A leucine on a loop of the small ribosomal subunit protein eS24, from an unclassified Candidatus Bathyarchaeota archaeon, marks the site that this 93-residue minibinder is modelled to cover. All structures and outcomes here are computed rather than measured, so read every effect on binding as a prediction.

The target sequence is: MDIEVLEEFYNPLLERREVRFQVKHPGSATPERFKVRQALREVFNVDLDRLFILRLVTKTGMNVSEGICHIYENPENVKYLVPRHIYVKNLPPEERAKLKEAR

The starting binder is: DEIEKEREERLRFLMNKPLKNLKKVIEEEKKEGYSKKEIKERAFKMLDSAEEDVEEFVEYIIKGRGFTEKLAEIYEEYHNKMKELFKIVLNIQ

Predicted starting complex, target first:
Amino acid sequence: MDIEVLEEFYNPLLERREVRFQVKHPGSATPERFKVRQALREVFNVDLDRLFILRLVTKTGMNVSEGICHIYENPENVKYLVPRHIYVKNLPPEERAKLKEAR
Amino acid sequence: DEIEKEREERLRFLMNKPLKNLKKVIEEEKKEGYSKKEIKERAFKMLDSAEEDVEEFVEYIIKGRGFTEKLAEIYEEYHNKMKELFKIVLNIQ
Repeated sequence: MDIEVLEEFYNPLLERREVRFQVKHPGSATPERFKVRQALREVFNVDLDRLFILRLVTKTGMNVSEGICHIYENPENVKYLVPRHIYVKNLPPEERAKLKEAR
Repeated sequence: DEIEKEREERLRFLMNKPLKNLKKVIEEEKKEGYSKKEIKERAFKMLDSAEEDVEEFVEYIIKGRGFTEKLAEIYEEYHNKMKELFKIVLNIQ
């Protein structure tokens, strides 16, 4: 998969980078959200605990997905700024499955 | 009980973070040479993002346990403070 950053805005009020991006995945199924998060980590060279995907929507026809992620300057703020349901969606698939079964 | 205290703490943090920083950020951007128009546009975008965080959190609460009376009071206070922040942005000179 190939990551393209479309727009980046630093929000000093919230001390985070707000990023709009595309994922091109020709010949492949829609990538798992956690795999996209790992690819973004490599693009931005930051730890995973600072990077969270808020939205990832697949466009048909071109095997392209568009998304929004936030990269926090201070990972301690993640506790407050990232809602739990978003945090859970960013977990590895097996960890998400465990939480779903516990429900 | 502990869950509701965490929700109250989170909503207060979301509310207070932009309040604490907005005027300081505006002054820093003036010193950095941004135009009045640029500062207003950037500040609206910053506040819109902060508002989206709160709206996402509120939607999550409504779909789950719903609002307690205390959370509703904090959320009302938030609305009043956001009006004040938008006034500050509108009046940037």

That leucine is target L13, surrounded by side chains from the binder's first two helices. Helix 1 also reaches target Y80 and L81, while helix 2 runs from target F9 past R16 to H85. Every replacement is in the binder, and each round begins from the running best.

In round 1, binder E9 hydrogen-bonds to target Y80, N21 to the backbone of target L13, D53 pairs with target R16, and Y60 rests on target H85. If E9D, N21S, D53E and Y60K were the only differences, would binding remain the same? No, it is predicted to decrease. E53 keeps the salt bridge, but the shorter D9 and S21 lose their hydrogen bonds, and K60 only grazes target H85. Lost reach is a plausible cause, though no single replacement can be blamed.

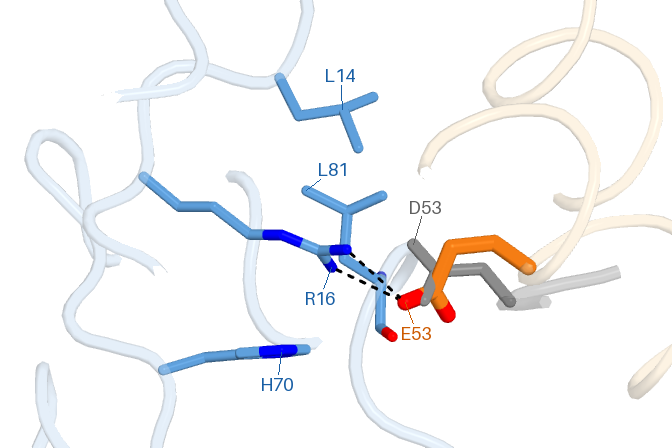
D53E is shown with the old side chain in gray, the new one in orange, and target L14, R16, H70 and L81 in blue. These views use one predicted model apiece and draw its polar contacts as dashes; the discussion ignores those that don't recur across predictions.

Round 2 brings K17V, N21E, L47D and E56L. Binder K17 forms a salt bridge with target E15, N21 and L47 touch target L13, and E56 hydrogen-bonds to target H85. How does this set alter recognition of the target? Predicted recognition worsens sharply, and the binder can no longer be placed reliably. Putting acidic groups beside a hydrophobic leucine, while also removing a salt bridge, is a likely reason.

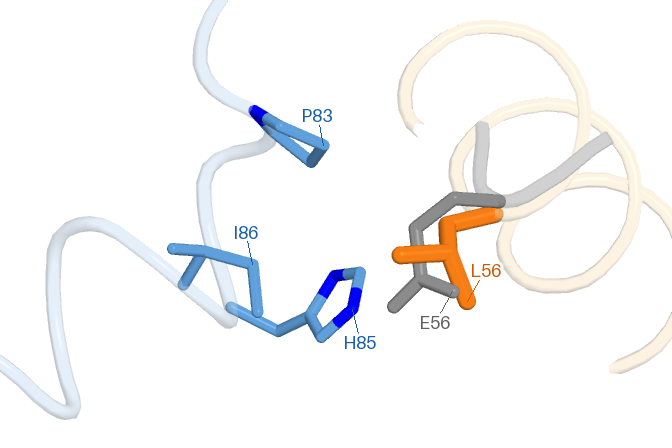
E56L is shown near target P83, H85 and I86, with the variant laid onto the earlier design's pose.

Round 3 concerns binder K45, which pairs with target E7 and lies against target F9. How does K45R compare with the running best in affinity? It matches it closely in the prediction and is not kept. Arginine makes the same contacts, presumably because it too offers a positive charge at the end of a long side chain.

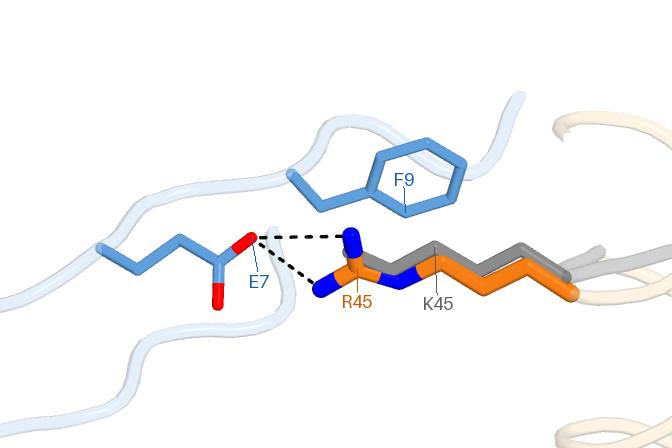
K45R is shown with target E7 and F9.

Round 4 combines E2P, at a position with no lasting target contact, and Y60R, where the tyrosine leans on target H85. With only these differences, would binding stay the same? No, it is predicted to increase, and this variant becomes the running best. R60 still lies against target H85, P2 stays out of the interface, and binder F13 gains contact with target N77. Arginine may suit the histidine's surroundings, or proline may favor the start of helix 1, but the two effects cannot be separated.

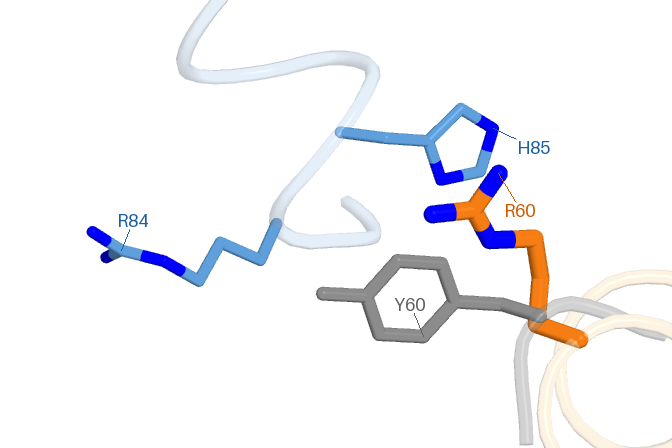
Y60R is shown with target R84 and H85.

Round 5 moves to helix 3, where binder E77 has no regular partner on the target. What does E77Q do to recognition? Computed recognition is essentially unchanged, so the glutamate stays. Glutamine does not engage the target either, which probably explains why removing this charge matters little.

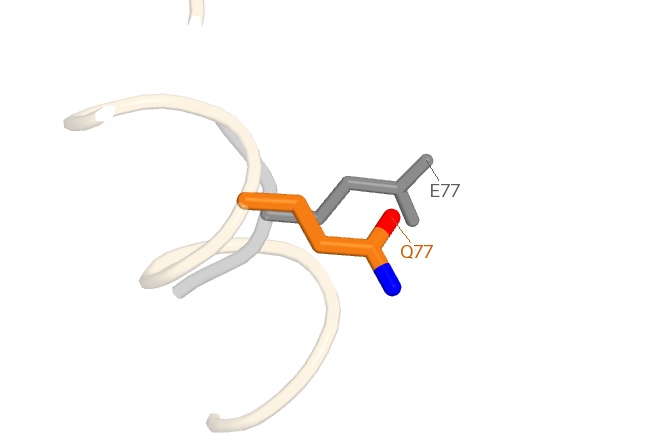
E77Q is shown, with no target residue close enough to draw.

In round 6, binder F13 sits against target N77, Y80 and L81. How does the affinity of F13T compare with that of the running best? It is predicted to fall short. Threonine reaches only target Y80, while binder E9 loses its hold on that tyrosine and R10 no longer lies against it. The phenyl ring appears both to cover this patch and to support its neighbours' contacts, which a small polar side chain cannot do as well.

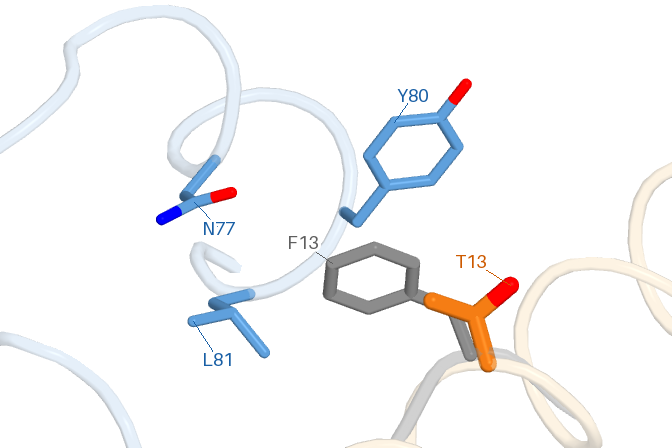
F13T is shown with target N77, Y80 and L81.

Round 7 makes F67L in a binder loop and E69K, I74L and H79N in helix 3, all at positions outside the interface. Would binding remain the same with these four differences? Yes, it is expected to stay about the same, and none is carried forward. The new residues also make no lasting target contact, suggesting that this part of the binder tolerates some variety.

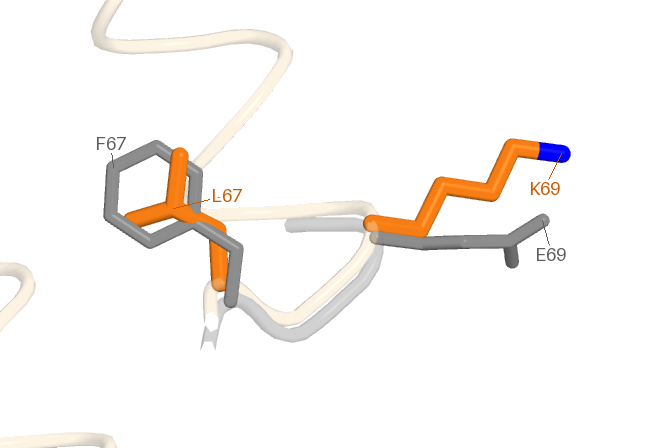
F67L and E69K are shown, with no target residue near enough to appear.

Round 8 tries K17F, where the lysine now touches target L14 as well as pairing with target E15. How does this alter the way the binder recognises the target? Modelled recognition hardly changes, and the lysine stays. Phenylalanine gives up the salt bridge but touches target L14, E15, N77 and L81. Broader surface contact seems to repay roughly what the charge pair provides.

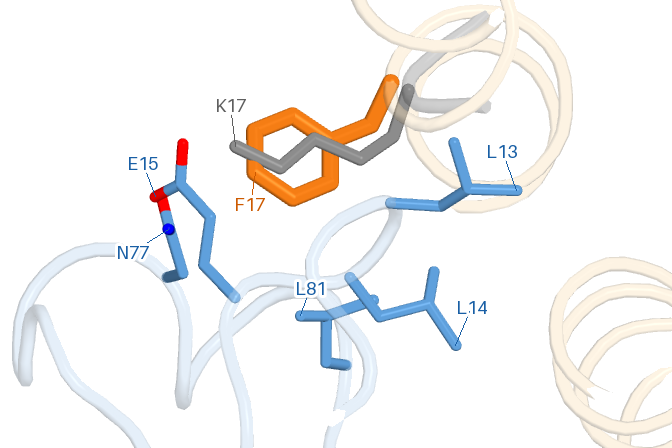
K17F is shown with target L13, L14, E15, N77 and L81.

Round 9 introduces N21F, L22A, D53P and R60T. Binder N21 and L22 meet target L13, D53 pairs with target R16, and R60 rests on target H85. How does this variant compare in affinity? It falls far short of the running best in the prediction, with no trustworthy bound arrangement. Proline within helix 2 probably distorts it, and the set also removes the side chains behind a hydrogen bond and a salt bridge. Any of these could contribute.

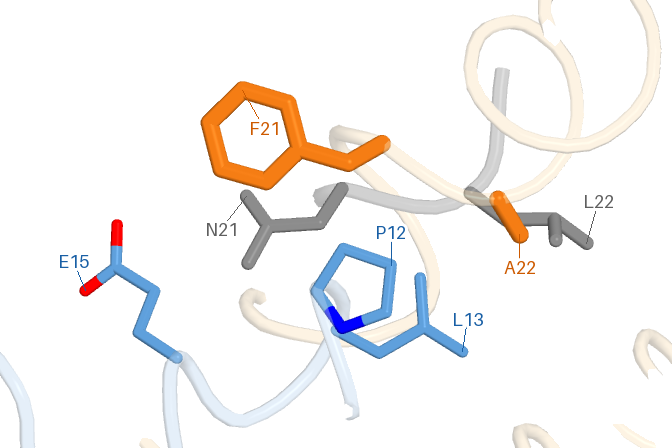
N21F and L22A are shown with target P12, L13 and E15.

In round 10, binder M46 lies across target F9, N11, P12 and L13, and its backbone hydrogen-bonds to target N11. If M46A were the only difference, would binding remain the same? No, it is predicted to increase, giving a new running best. Alanine retains the backbone bond and the contacts with target F9 and L13, while binder E56 loses its hydrogen bond to target H85. The contacts alone do not explain the gain; perhaps a small side chain lets helix 2 settle more comfortably against the target loop.

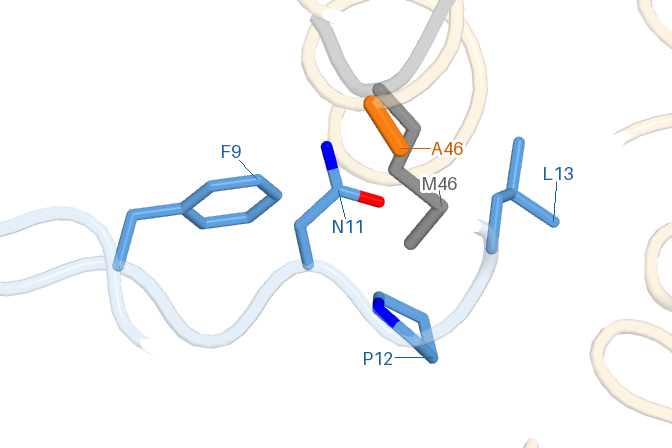
M46A is shown with target F9, N11, P12 and L13.

Round 11 applies V25T, E29Y, K45R and A50V. Binder V25 touches target P12 and L13, E29 skims target P12, K45 meets target E7 and F9, and A50 rests on target L14. How does recognition respond? It is predicted to improve, and all four replacements join the running best. T25 keeps contact with target P12, Y29 brushes target Y10 and P12, and R45 and V50 retain their predecessors' partners. Binder N21 gains hydrogen bonds to target E15 and the backbone of target P12, although E9 lets go of target Y80. Those new bonds, or valine's fuller cover of target L14, may account for the gain. K45R, neutral by itself earlier, is a less likely source.

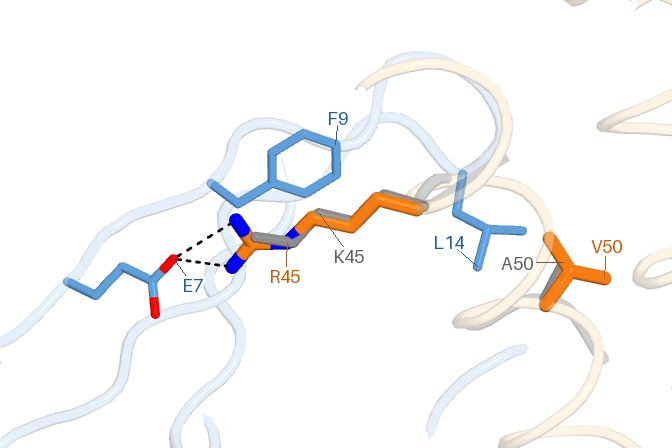
K45R and A50V are shown with target E7, F9 and L14.

Round 12 tests L22F, where the binder's leucine touches target L13. How does its affinity compare with the running best? The two are predicted to match closely, so leucine is retained. Phenylalanine meets the same partner, and binder P18, T25 and Y29 gain contact with the target loop. There seems to be room for a larger hydrophobic group here, but no clear reward.

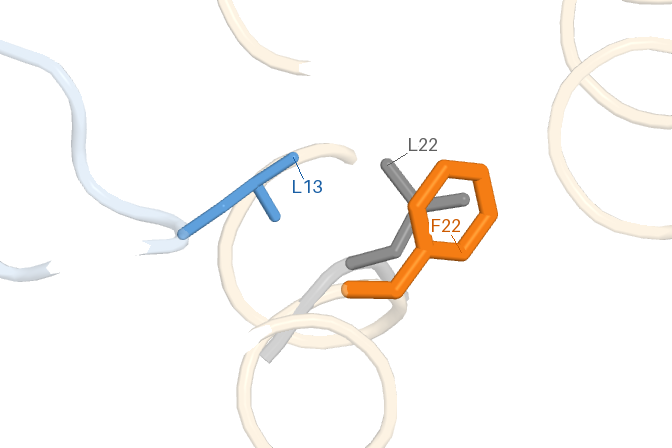
L22F is shown with target L13.

In round 13, binder F13 covers target N77, Y80 and L81, L14 touches target L81, L47 touches target L13, and E56 grazes target H85. Would binding stay the same with F13L, L14V, L47K and E56A? No, it is predicted to decrease greatly. Although V14 meets target Y80 and L81, the new leucine at position 13 scarcely reaches target Y80. K47 only skims target L13, binder P18 loses that partner, and A56 makes no lasting contact. Weakening both hydrophobic patches together is the likely cost.

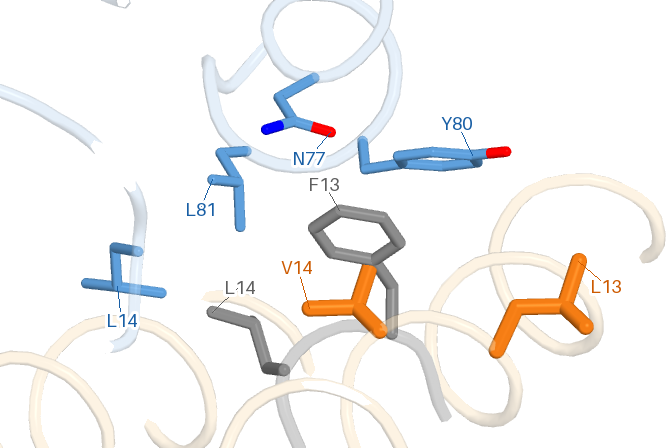
F13L and L14V are shown with target L14, N77, Y80 and L81.

Round 14 brings F13K, A46R, S49I and R60K. Binder F13 covers the patch around target Y80, A46 sits against target F9 and L13, S49 hydrogen-bonds to target E18, and R60 meets target H85. How do these replacements alter recognition? It becomes much worse in the prediction, and no dependable complex emerges. Long, charged side chains probably fit poorly at the nonpolar contacts of positions 13 and 46, and isoleucine cannot supply serine's hydrogen bond.

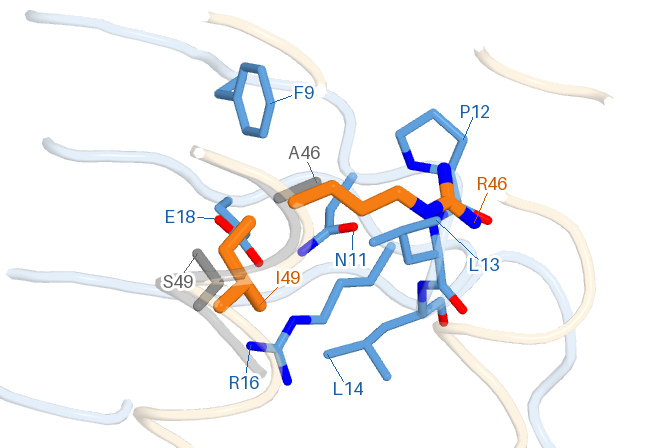
A46R and S49I are shown with target F9, N11, P12, L13, L14, R16 and E18, with the variant laid onto the earlier design's pose.

Round 15 makes V89T in helix 3, where the valine has no settled contact with the target. How does this variant measure up in affinity? It is computed to be about level with the running best and is not adopted. Threonine is similar in shape and also stays out of the interface, which probably accounts for the result.

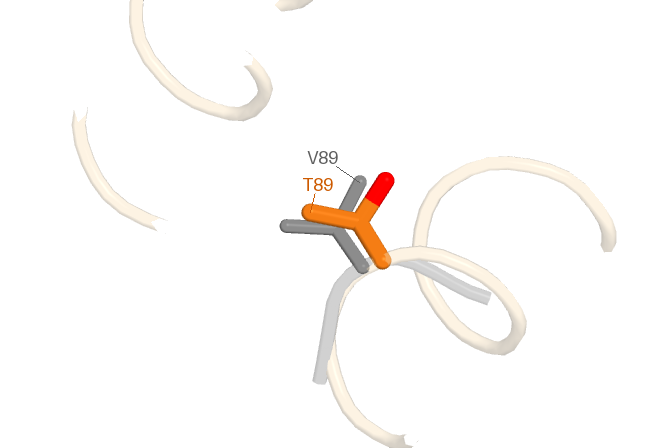
V89T is shown, with no target residue within drawing distance.

In round 16, binder L14 lies against target L81 and P18 against target L13. If L14E and P18R were the only differences, would binding remain the same? No, it is predicted to drop steeply, leaving the binder's placement uncertain. Each replacement puts a charge where a nonpolar side chain meets a leucine. Burying those charges is likely costly, though their separate shares are unknown.

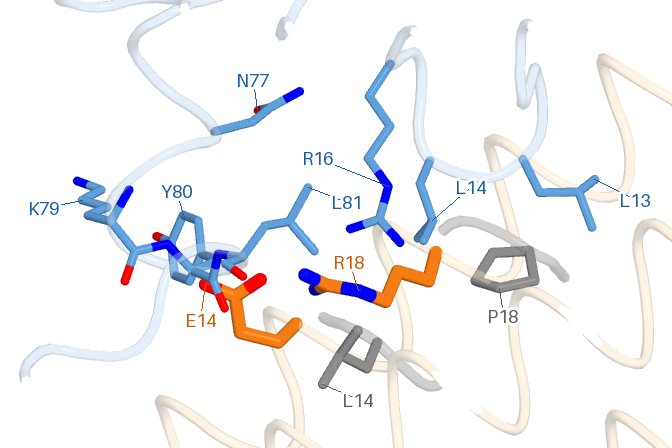
L14E and P18R are shown with target L13, L14, R16, N77, K79, Y80 and L81, with the variant laid onto the earlier design's pose.

Round 17 combines L22I, A46Y, E55F and R60Y. Binder L22 touches target L13, A46 meets target F9 and L13, E55 has no regular partner, and R60 rests on target H85. How does this variant's affinity compare with the running best? It is predicted to fall far short. I22 and Y60 keep the same partners, F55 has none, and binder F57 gains contact with target L81 and P83. However, Y46 lies against target N11, P12 and L13 without meeting F9, and R45 loses its salt bridge to target E7. Bulk at position 46 may displace this part of helix 2, which would fit round 10, though A46Y is not tested alone.

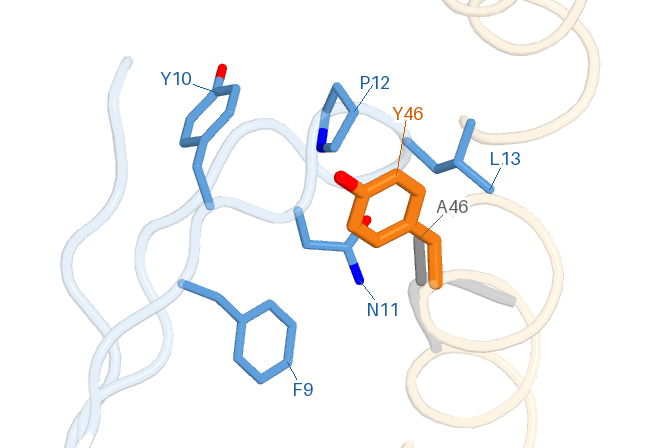
A46Y is shown with target F9, Y10, N11, P12 and L13.

The overall best is the design from round 11, carrying E2P, V25T, E29Y, K45R, M46A, A50V and Y60R. It is predicted to bind far better than the start, with a confidently modelled interface.

Its sequence is: DPIEKEREERLRFLMNKPLKNLKKTIEEYKKEGYSKKEIKERAFRALDSVEEDVEEFVERIIKGRGFTEKLAEIYEEYHNKMKELFKIVLNIQ

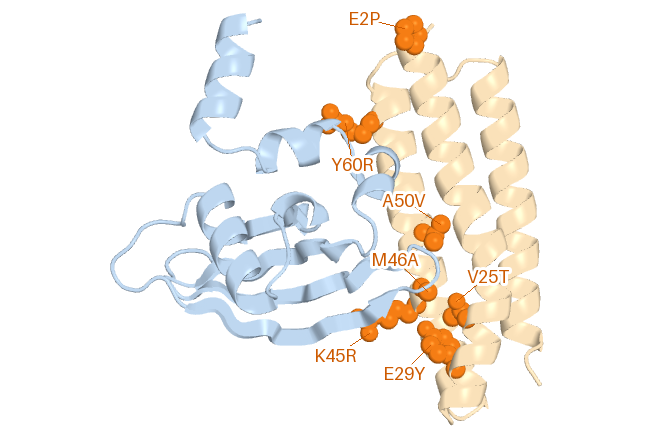
The whole final complex is shown with the target in pale blue, the binder in pale orange, and side chains that differ from the start as orange spheres.

What, then, does this target want from a binder? The predictions favor nonpolar cover for target L13 and L14, supplied by binder P18, L22, A46, L47 and V50. Position 46 does best with a small side chain, whereas position 22 accepts leucine or phenylalanine. At target Y80 and L81, they favor an aromatic ring at binder position 13 beside a hydrophobic residue at 14. The evidence is most direct for positions 13 and 46, where a lone replacement shifts the outcome.

Around these patches, the favored design places polar groups within reach of their partners. Binder R10 hydrogen-bonds to the backbone of target K79, Y80 and V82, N21 to target E15 and the backbone of target P12 and L13, and S49 to target E18. Lysine or arginine at position 45 pairs with target E7, D53 pairs with target R16, and R60 lies against target H85. Position 17 can offer either a positive charge for target E15 or an aromatic surface, and the replacements tried in helix 3 make little difference. The predictions argue against shrinking F13 and, on the evidence of combined replacements, against bulk at position 46, proline within helix 2, shortened hydrogen-bonding side chains, and charges in place of the nonpolar residues that cover the target's leucines.